Tuning a nanobody against an SRPBCC domain protein

We start with a 112-residue nanobody whose CDR loops lie across a patch of loops, strands and helices on its target, an SRPBCC domain-containing protein from a Betaproteobacteria bacterium. Every structure and outcome here is computed from models of the interface, not measured.

The target sequence is: MILARVFDAPRELMWKLWTEREHIGKWWGPKGFTLPGCEMDFRPGGTYRFVMRGPDGLDNPFHGVYREIVRNERIVFTAILDELPGHELLTTVTFADEGGKTKLTVRQTTPPGEAGRGQNQGWSETLARLADLAAEETKHGRRK

The starting nanobody is: EVQLVESGGGLVQAGGSLRLSCVASGINLFINPLAWYRQPPGNERDWVATILFYKTRYADSVKGRFTVSRDNAKNTLYLQMNSLEPEDTATYYCWDYRNEIWGQGTLVTVSS

Folding the sequences together gives this model.
């Protein structure tokens, strides 16, 4: 799967929203999902553990490792659903400057069939939530 | 347009089996938490089972007898009901948690 979206925000803000625990819980997940669990050691070789809660109240824990971090440019990380420990997904996120905006690209290992279509829909919705947060941060964006 | 249509209800003897179907339109079955509920005559709707991603949950009253599943190619949710008891008599509904939409229901009657 590859999804790209241009955000009306600078790379530095988009990086912050992806890499700081304070922000990730506000946008991570498909529409109607929340993130009650968010632990991250954001460094190369660091681990993370997220818990997504669906609108049904069911928790969906997953974990992984940050394989590569290039500040403001790229994050590469793995994801393993706790209920599928033999199935590892690889995600690459890139942040490209486009005239003061950010072209953000997500590349992720794609399962076959409806699960892959659901993954694509889930990321599209997740990036829409991220766009809403980025717009809010820019509007209330007390430049510091 | 989001729509859920249940089918497969009918009259069955106690100890029998029945499979219900819920055909979904306008949603992806993997990303949408879907559930079966049932409404016994004169009572409120009770939760039966939920499926999301790879996880299923069941009400205690149906564990070991009922199995929820889905067929992604047909965009259909199923409820396999085994070892049916008269107290399983109800109108069965599918529910989409994300869009907050009910189907119209399918009646199951279990006779002794």

Numbering runs sequentially along each chain, not by an antibody scheme. In CDR1, Phe30 and Ile31 rest on the target's helical Ala115 and Gln121. In CDR2, Leu52, Phe53 and Tyr54 cover a largely hydrophobic target patch including Phe33, Met52, Leu81 and Leu84, while the binder's Lys55 pairs with target Glu83. In CDR3, Tyr97 lies on target Pro55 and Asp56, and Arg98 forms a salt bridge with target Glu125. We compare each mutant with its parent, the best design so far.

Our first mutant carries Phe53Trp, Tyr54Pro and Tyr97Thr, and it underperforms badly in silico. The model cannot place it reliably, so there are no new contacts to read. Proline removes the ring that covered target Leu81 and Leu84, and threonine the ring on target Pro55 and Asp56, but we cannot blame any one change.

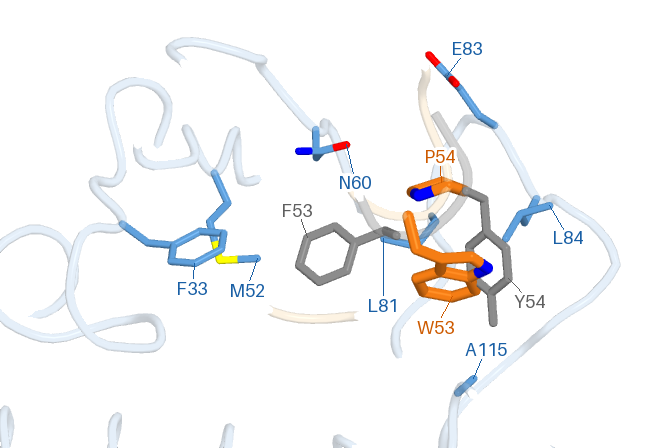
Phe53Trp and Tyr54Pro, with old side chains gray and new ones orange, beside target Phe33, Met52, Leu81 and Leu84 in blue. Each close-up shows one of several predicted models, with close polar atoms joined by dashes; the text goes by what most predictions agree on, which may be fewer bonds.

Next come Pro33Ala, Phe53Trp and Tyr97Phe, which together are predicted to be beneficial. Trp53 leaves target Phe33 but reaches target Leu81 and Ala115, hydrogen bonding to the latter's backbone as phenylalanine cannot. The binder's Tyr54 and Lys55 gain hydrogen bonds to target Glu83 and Asn60, respectively. Ala33 keeps only target Asp56, and Phe97 sits as the tyrosine did. Tryptophan is a tempting explanation, though the changes are not separated. This mutant becomes the parent.

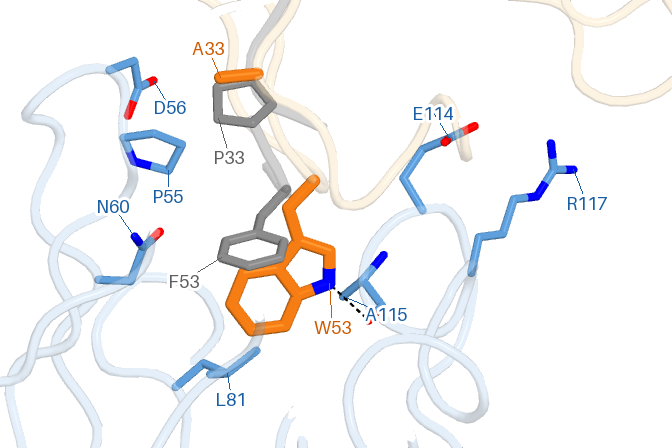
Phe53Trp and Pro33Ala with target Pro55, Asp56, Asn60, Leu81 and Ala115.

Trp53Arg alone is predicted to be strongly deleterious. No dependable binding mode emerges. Presumably a flexible, charged side chain is a poor substitute for a broad ring against target Met52 and Leu81.

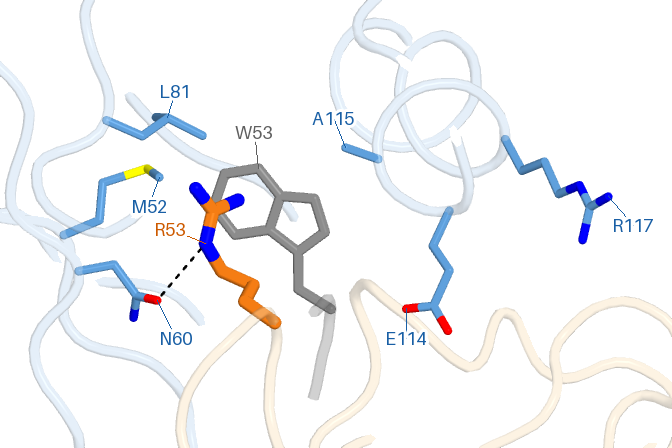
Trp53Arg with target Met52, Asn60, Leu81 and Ala115.

With Phe30Ala, the design falls far below its parent in silico. The parent's ring lies against target Glu114 and Arg117, whereas alanine only grazes target Arg117 and Gly118, and Tyr54 loses its hydrogen bond to target Glu83. Reaching this helix seems to take a large side chain.

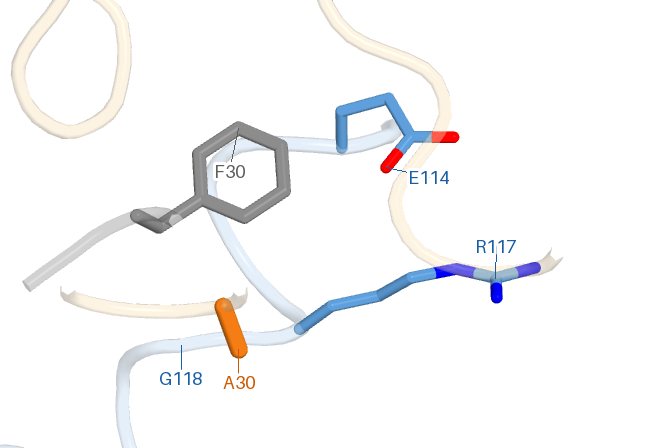
Phe30Ala with target Glu114, Arg117 and Gly118.

Combining Phe30Lys, Arg57Phe and Arg98Glu is predicted to be highly deleterious. The new arrangement is uncertain, but we can see what is given up: the ring on the helix, the arginine that bonds to the backbone of target Asp56, and the salt bridge to target Glu125. A glutamate facing that acid might also be repelled.

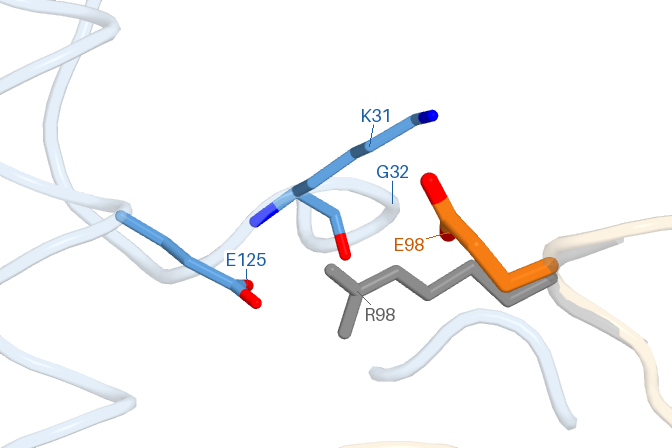
Arg98Glu, laid onto the parent's pose, with target Lys31, Gly32 and Glu125.

Now take Phe30Trp with Phe97Tyr, a pair that outperforms the parent in silico. Trp30 retains target Glu114 and Arg117 and adds Gly118, while the binder's Ile31 gains target Gly118 and Gly122. Glycines leave a helix surface open, which may suit bulky partners. The restored Tyr97 keeps the same neighbors, so the contacts point toward position 30 without isolating it. Both changes carry forward.

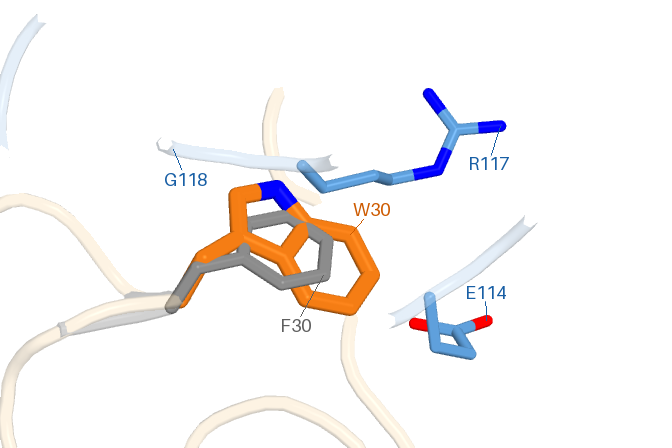
Phe30Trp with target Glu114, Arg117 and Gly118.

Arg57Lys with Arg98Gln underperforms this new parent in silico. Lys57 still touches target Leu58 but lacks the hydrogen bond to the backbone of target Asp56. Gln98 rests on target Pro55, with no salt bridge. Farther away, Trp53 loses target Leu81 and its bond to target Ala115. This mutant alone cannot tell us which change is responsible.

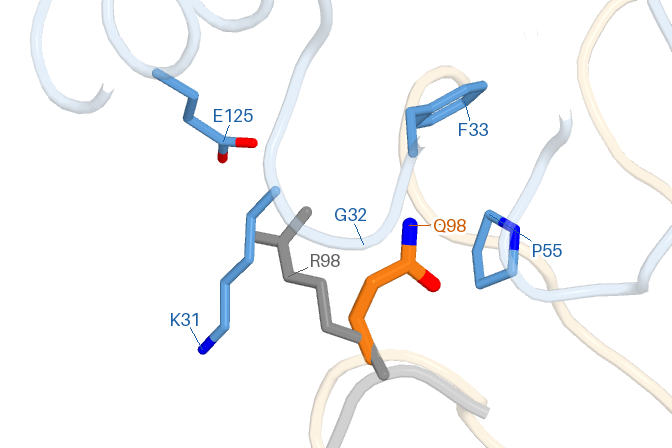
Arg98Gln with target Lys31, Pro55 and Glu125.

The combination of Arg57Lys, Tyr97Phe and Arg98Gln is also predicted to be deleterious. We see the same rearrangement, including the losses at Trp53. Phe97 covers target Pro55 and Asp56 just as tyrosine does, suggesting that the hydroxyl matters little here.

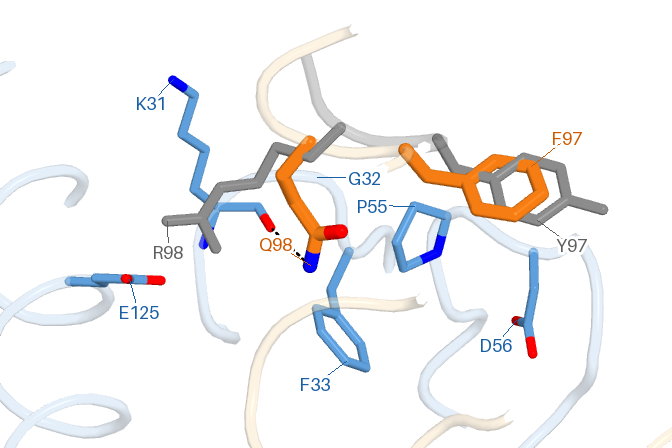
Arg98Gln and Tyr97Phe with target Lys31, Pro55, Asp56 and Glu125.

Arg98Lys by itself underperforms in silico. Lysine preserves both the contact with target Lys31 and the salt bridge to target Glu125, so the contacts do not explain the drop.

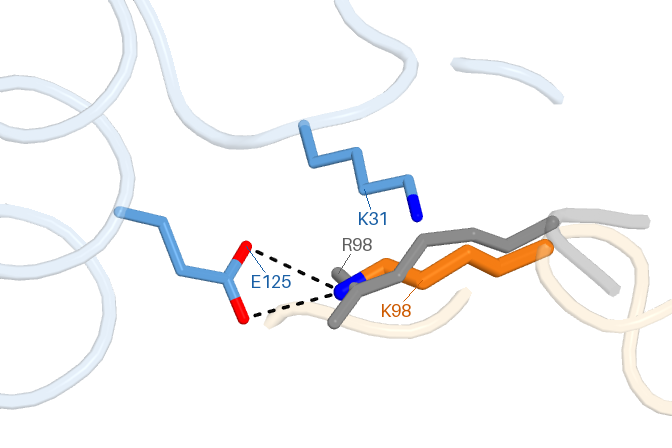
Arg98Lys with target Lys31 and Glu125.

When Leu52Ser accompanies Arg98Lys, the predicted effect is strongly deleterious. Leucine lay against target Phe33 and Asp56, and serine merely brushes the aspartate. A new salt bridge from the binder's Arg57 to that aspartate does not compensate. Since Arg98Lys alone costs less, the extra damage points to Leu52Ser, probably through lost hydrophobic packing.

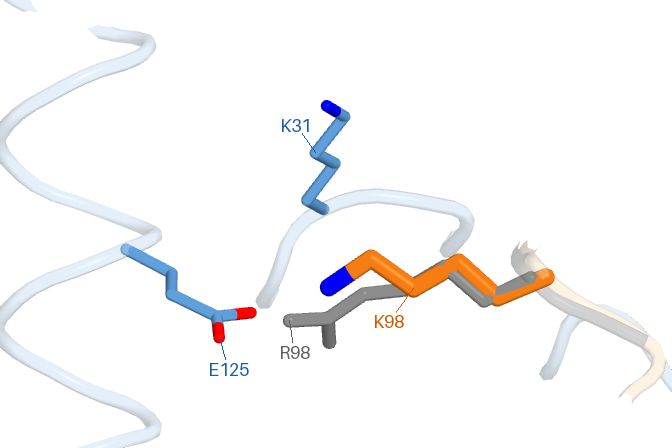
The Arg98Lys change of this pair, with target Lys31 and Glu125.

Thr50Ile plus Arg98Ser underperforms by a wide margin in silico. The modelled complex is too uncertain to interpret. Isoleucine would put a nonpolar group where threonine met target Asp56, and serine may be too short to reach target Lys31. Either could matter.

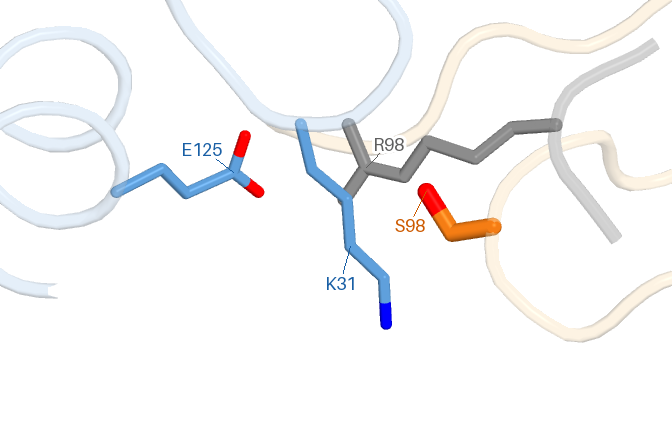
Arg98Ser with target Lys31 and Glu125.

For Ile31Thr with Trp53Asn, the prediction is severely deleterious, with no trustworthy placement on the target. Both changes make a hydrophobic side chain smaller and more polar, plausibly giving up packing around target Gly118 and Gly122 and against target Met52 and Leu81.

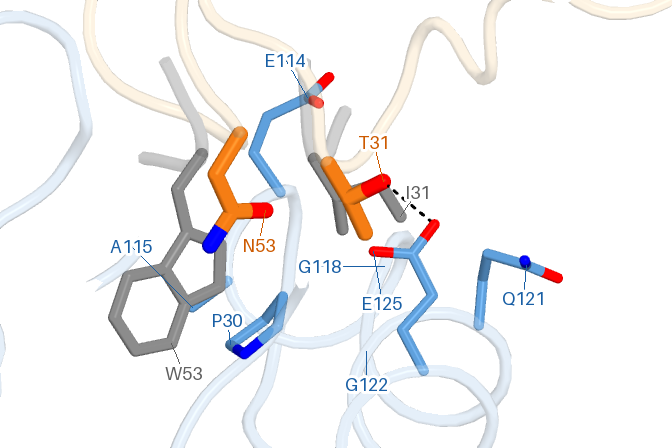
Ile31Thr and Trp53Asn with target Ala115, Gly118, Gln121 and Gly122.

Ala33Leu and Tyr54Arg together greatly underperform in silico. Lacking a reliable structure, we can only reason from the parent. Leucine may crowd target Asp56, and arginine, though opposite in charge to target Glu83 and Glu114, sacrifices the ring lying on target Leu84 and Ala115.

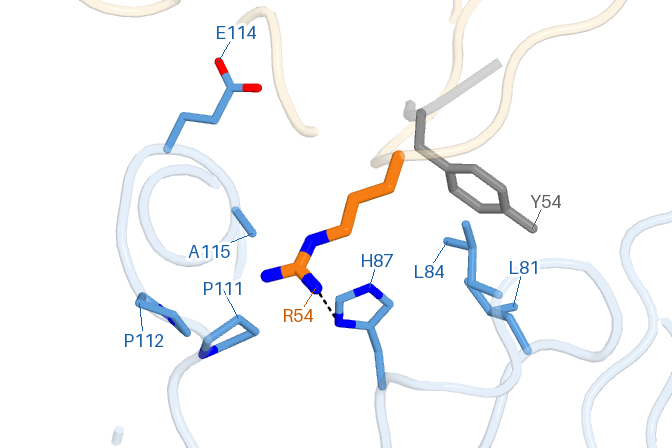
Tyr54Arg with target Leu81, Leu84, Glu114 and Ala115.

The mutant with Trp30Phe, Trp53Phe and Tyr97Phe is predicted to be strongly deleterious. Phe30 touches only target Ala115, and Phe53 regains target Phe33 but loses target Met52, Leu81 and the backbone bond to Ala115. Phe97 keeps its contacts. All these positions remain aromatic, so tryptophan's size or its hydrogen bond donor is probably what is missed.

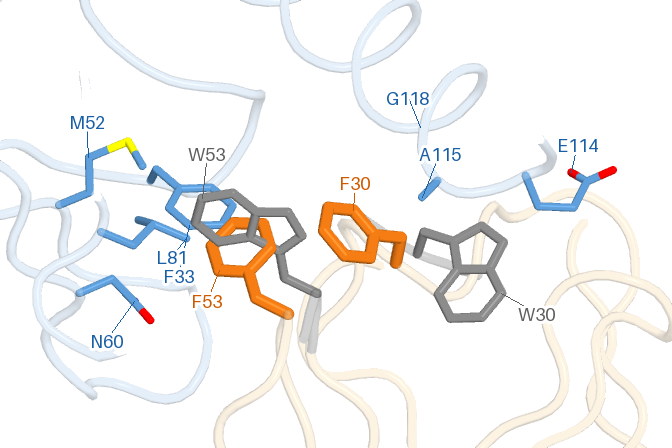
Trp53Phe and Trp30Phe with target Phe33, Met52, Leu81, Ala115 and Gly118.

Thr50His, Tyr54Ser and Arg57Asn, all in CDR2, underperform heavily in silico. The model finds no convincing fit. Shorter side chains may forfeit the hydrogen bonds from Tyr54 to target Glu83 and from Arg57 to target Asp56, while histidine adds bulk beside that aspartate.

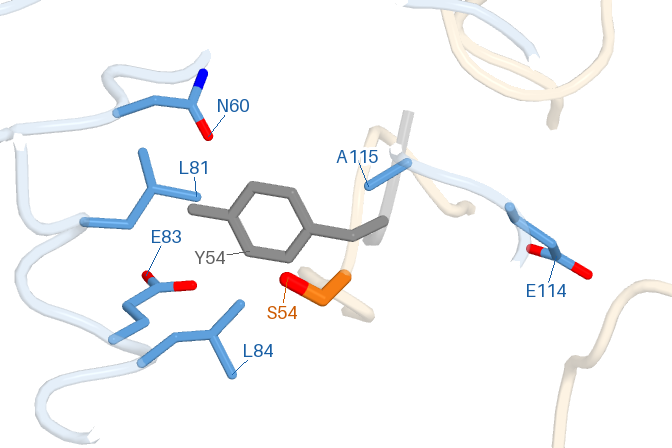
Tyr54Ser with target Glu83, Leu84, Glu114 and Ala115.

Ile31His is predicted to be deleterious. Histidine hydrogen bonds to the backbone of target Gly118 and touches target Pro30, but leaves target Gln121. Meanwhile Trp30 loses target Arg117, and Trp53 loses its hold on target Ala115. The new bond apparently comes at the expense of the surrounding fit.

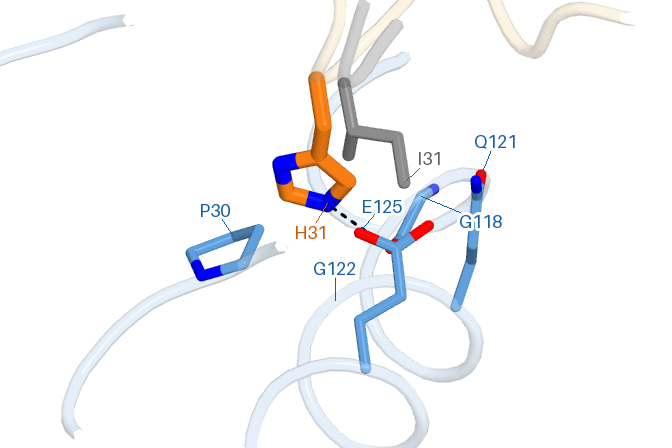
Ile31His with target Pro30, Gly118, Gln121 and Gly122.

Arg98Gln on its own outperforms the parent in silico, and we keep it. Glutamine trades the salt bridge for a hydrogen bond to the backbone of target Lys31 and packing against target Pro55, while the binder's Ile31 now reaches target Glu125. A neutral amide may suit this lysine-bearing loop better than a positive charge does. The same change underperformed alongside Arg57Lys, which implicates Lys57 in those earlier losses.

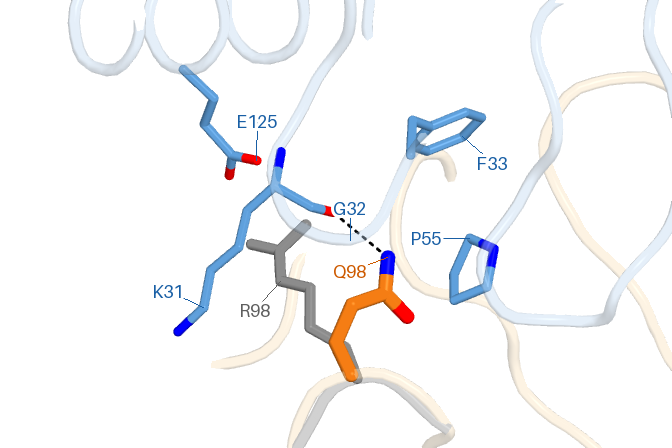
Arg98Gln with target Lys31, Gly32, Phe33, Pro55 and Glu125.

That mutant is our best overall, and it far outperforms the starting design in silico. It carries Phe30Trp, Pro33Ala, Phe53Trp and Arg98Gln, with position 97 back at its original tyrosine.

Its sequence is: EVQLVESGGGLVQAGGSLRLSCVASGINLWINALAWYRQPPGNERDWVATILWYKTRYADSVKGRFTVSRDNAKNTLYLQMNSLEPEDTATYYCWDYQNEIWGQGTLVTVSS

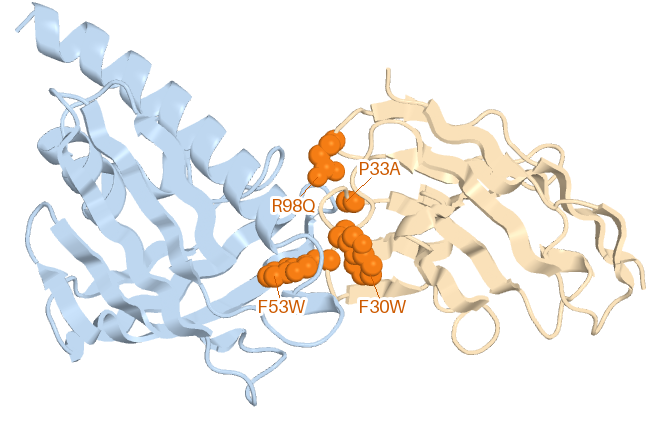
The whole final complex, with the target pale blue, the binder pale orange and the side chains that differ from the start as orange spheres.

So what does this target want from a binder? The predictions favor bulky hydrophobic side chains along the target helix from Arg117 to Glu125, supplied by the binder's Trp30 and Ile31. In CDR2, they favor Leu52 against target Phe33, and Trp53, which both covers target Leu81 and bonds to the backbone of target Ala115. Around that core, the best model keeps Tyr54 and Lys55 engaged with target Glu83, compact residues at binder positions 33 and 50, and an aromatic ring at 97, although none of these is tested alone. Arginine is preferred to lysine at binder position 57, and glutamine to either at 98, so the salt bridge to target Glu125 appears dispensable.

The predictions argue against shrinking binder positions 30 and 52, putting a charge at 53, or buying a hydrogen bond at 31 with the neighboring tryptophans' contacts. They also caution us that a swap which preserves charge need not preserve the fit.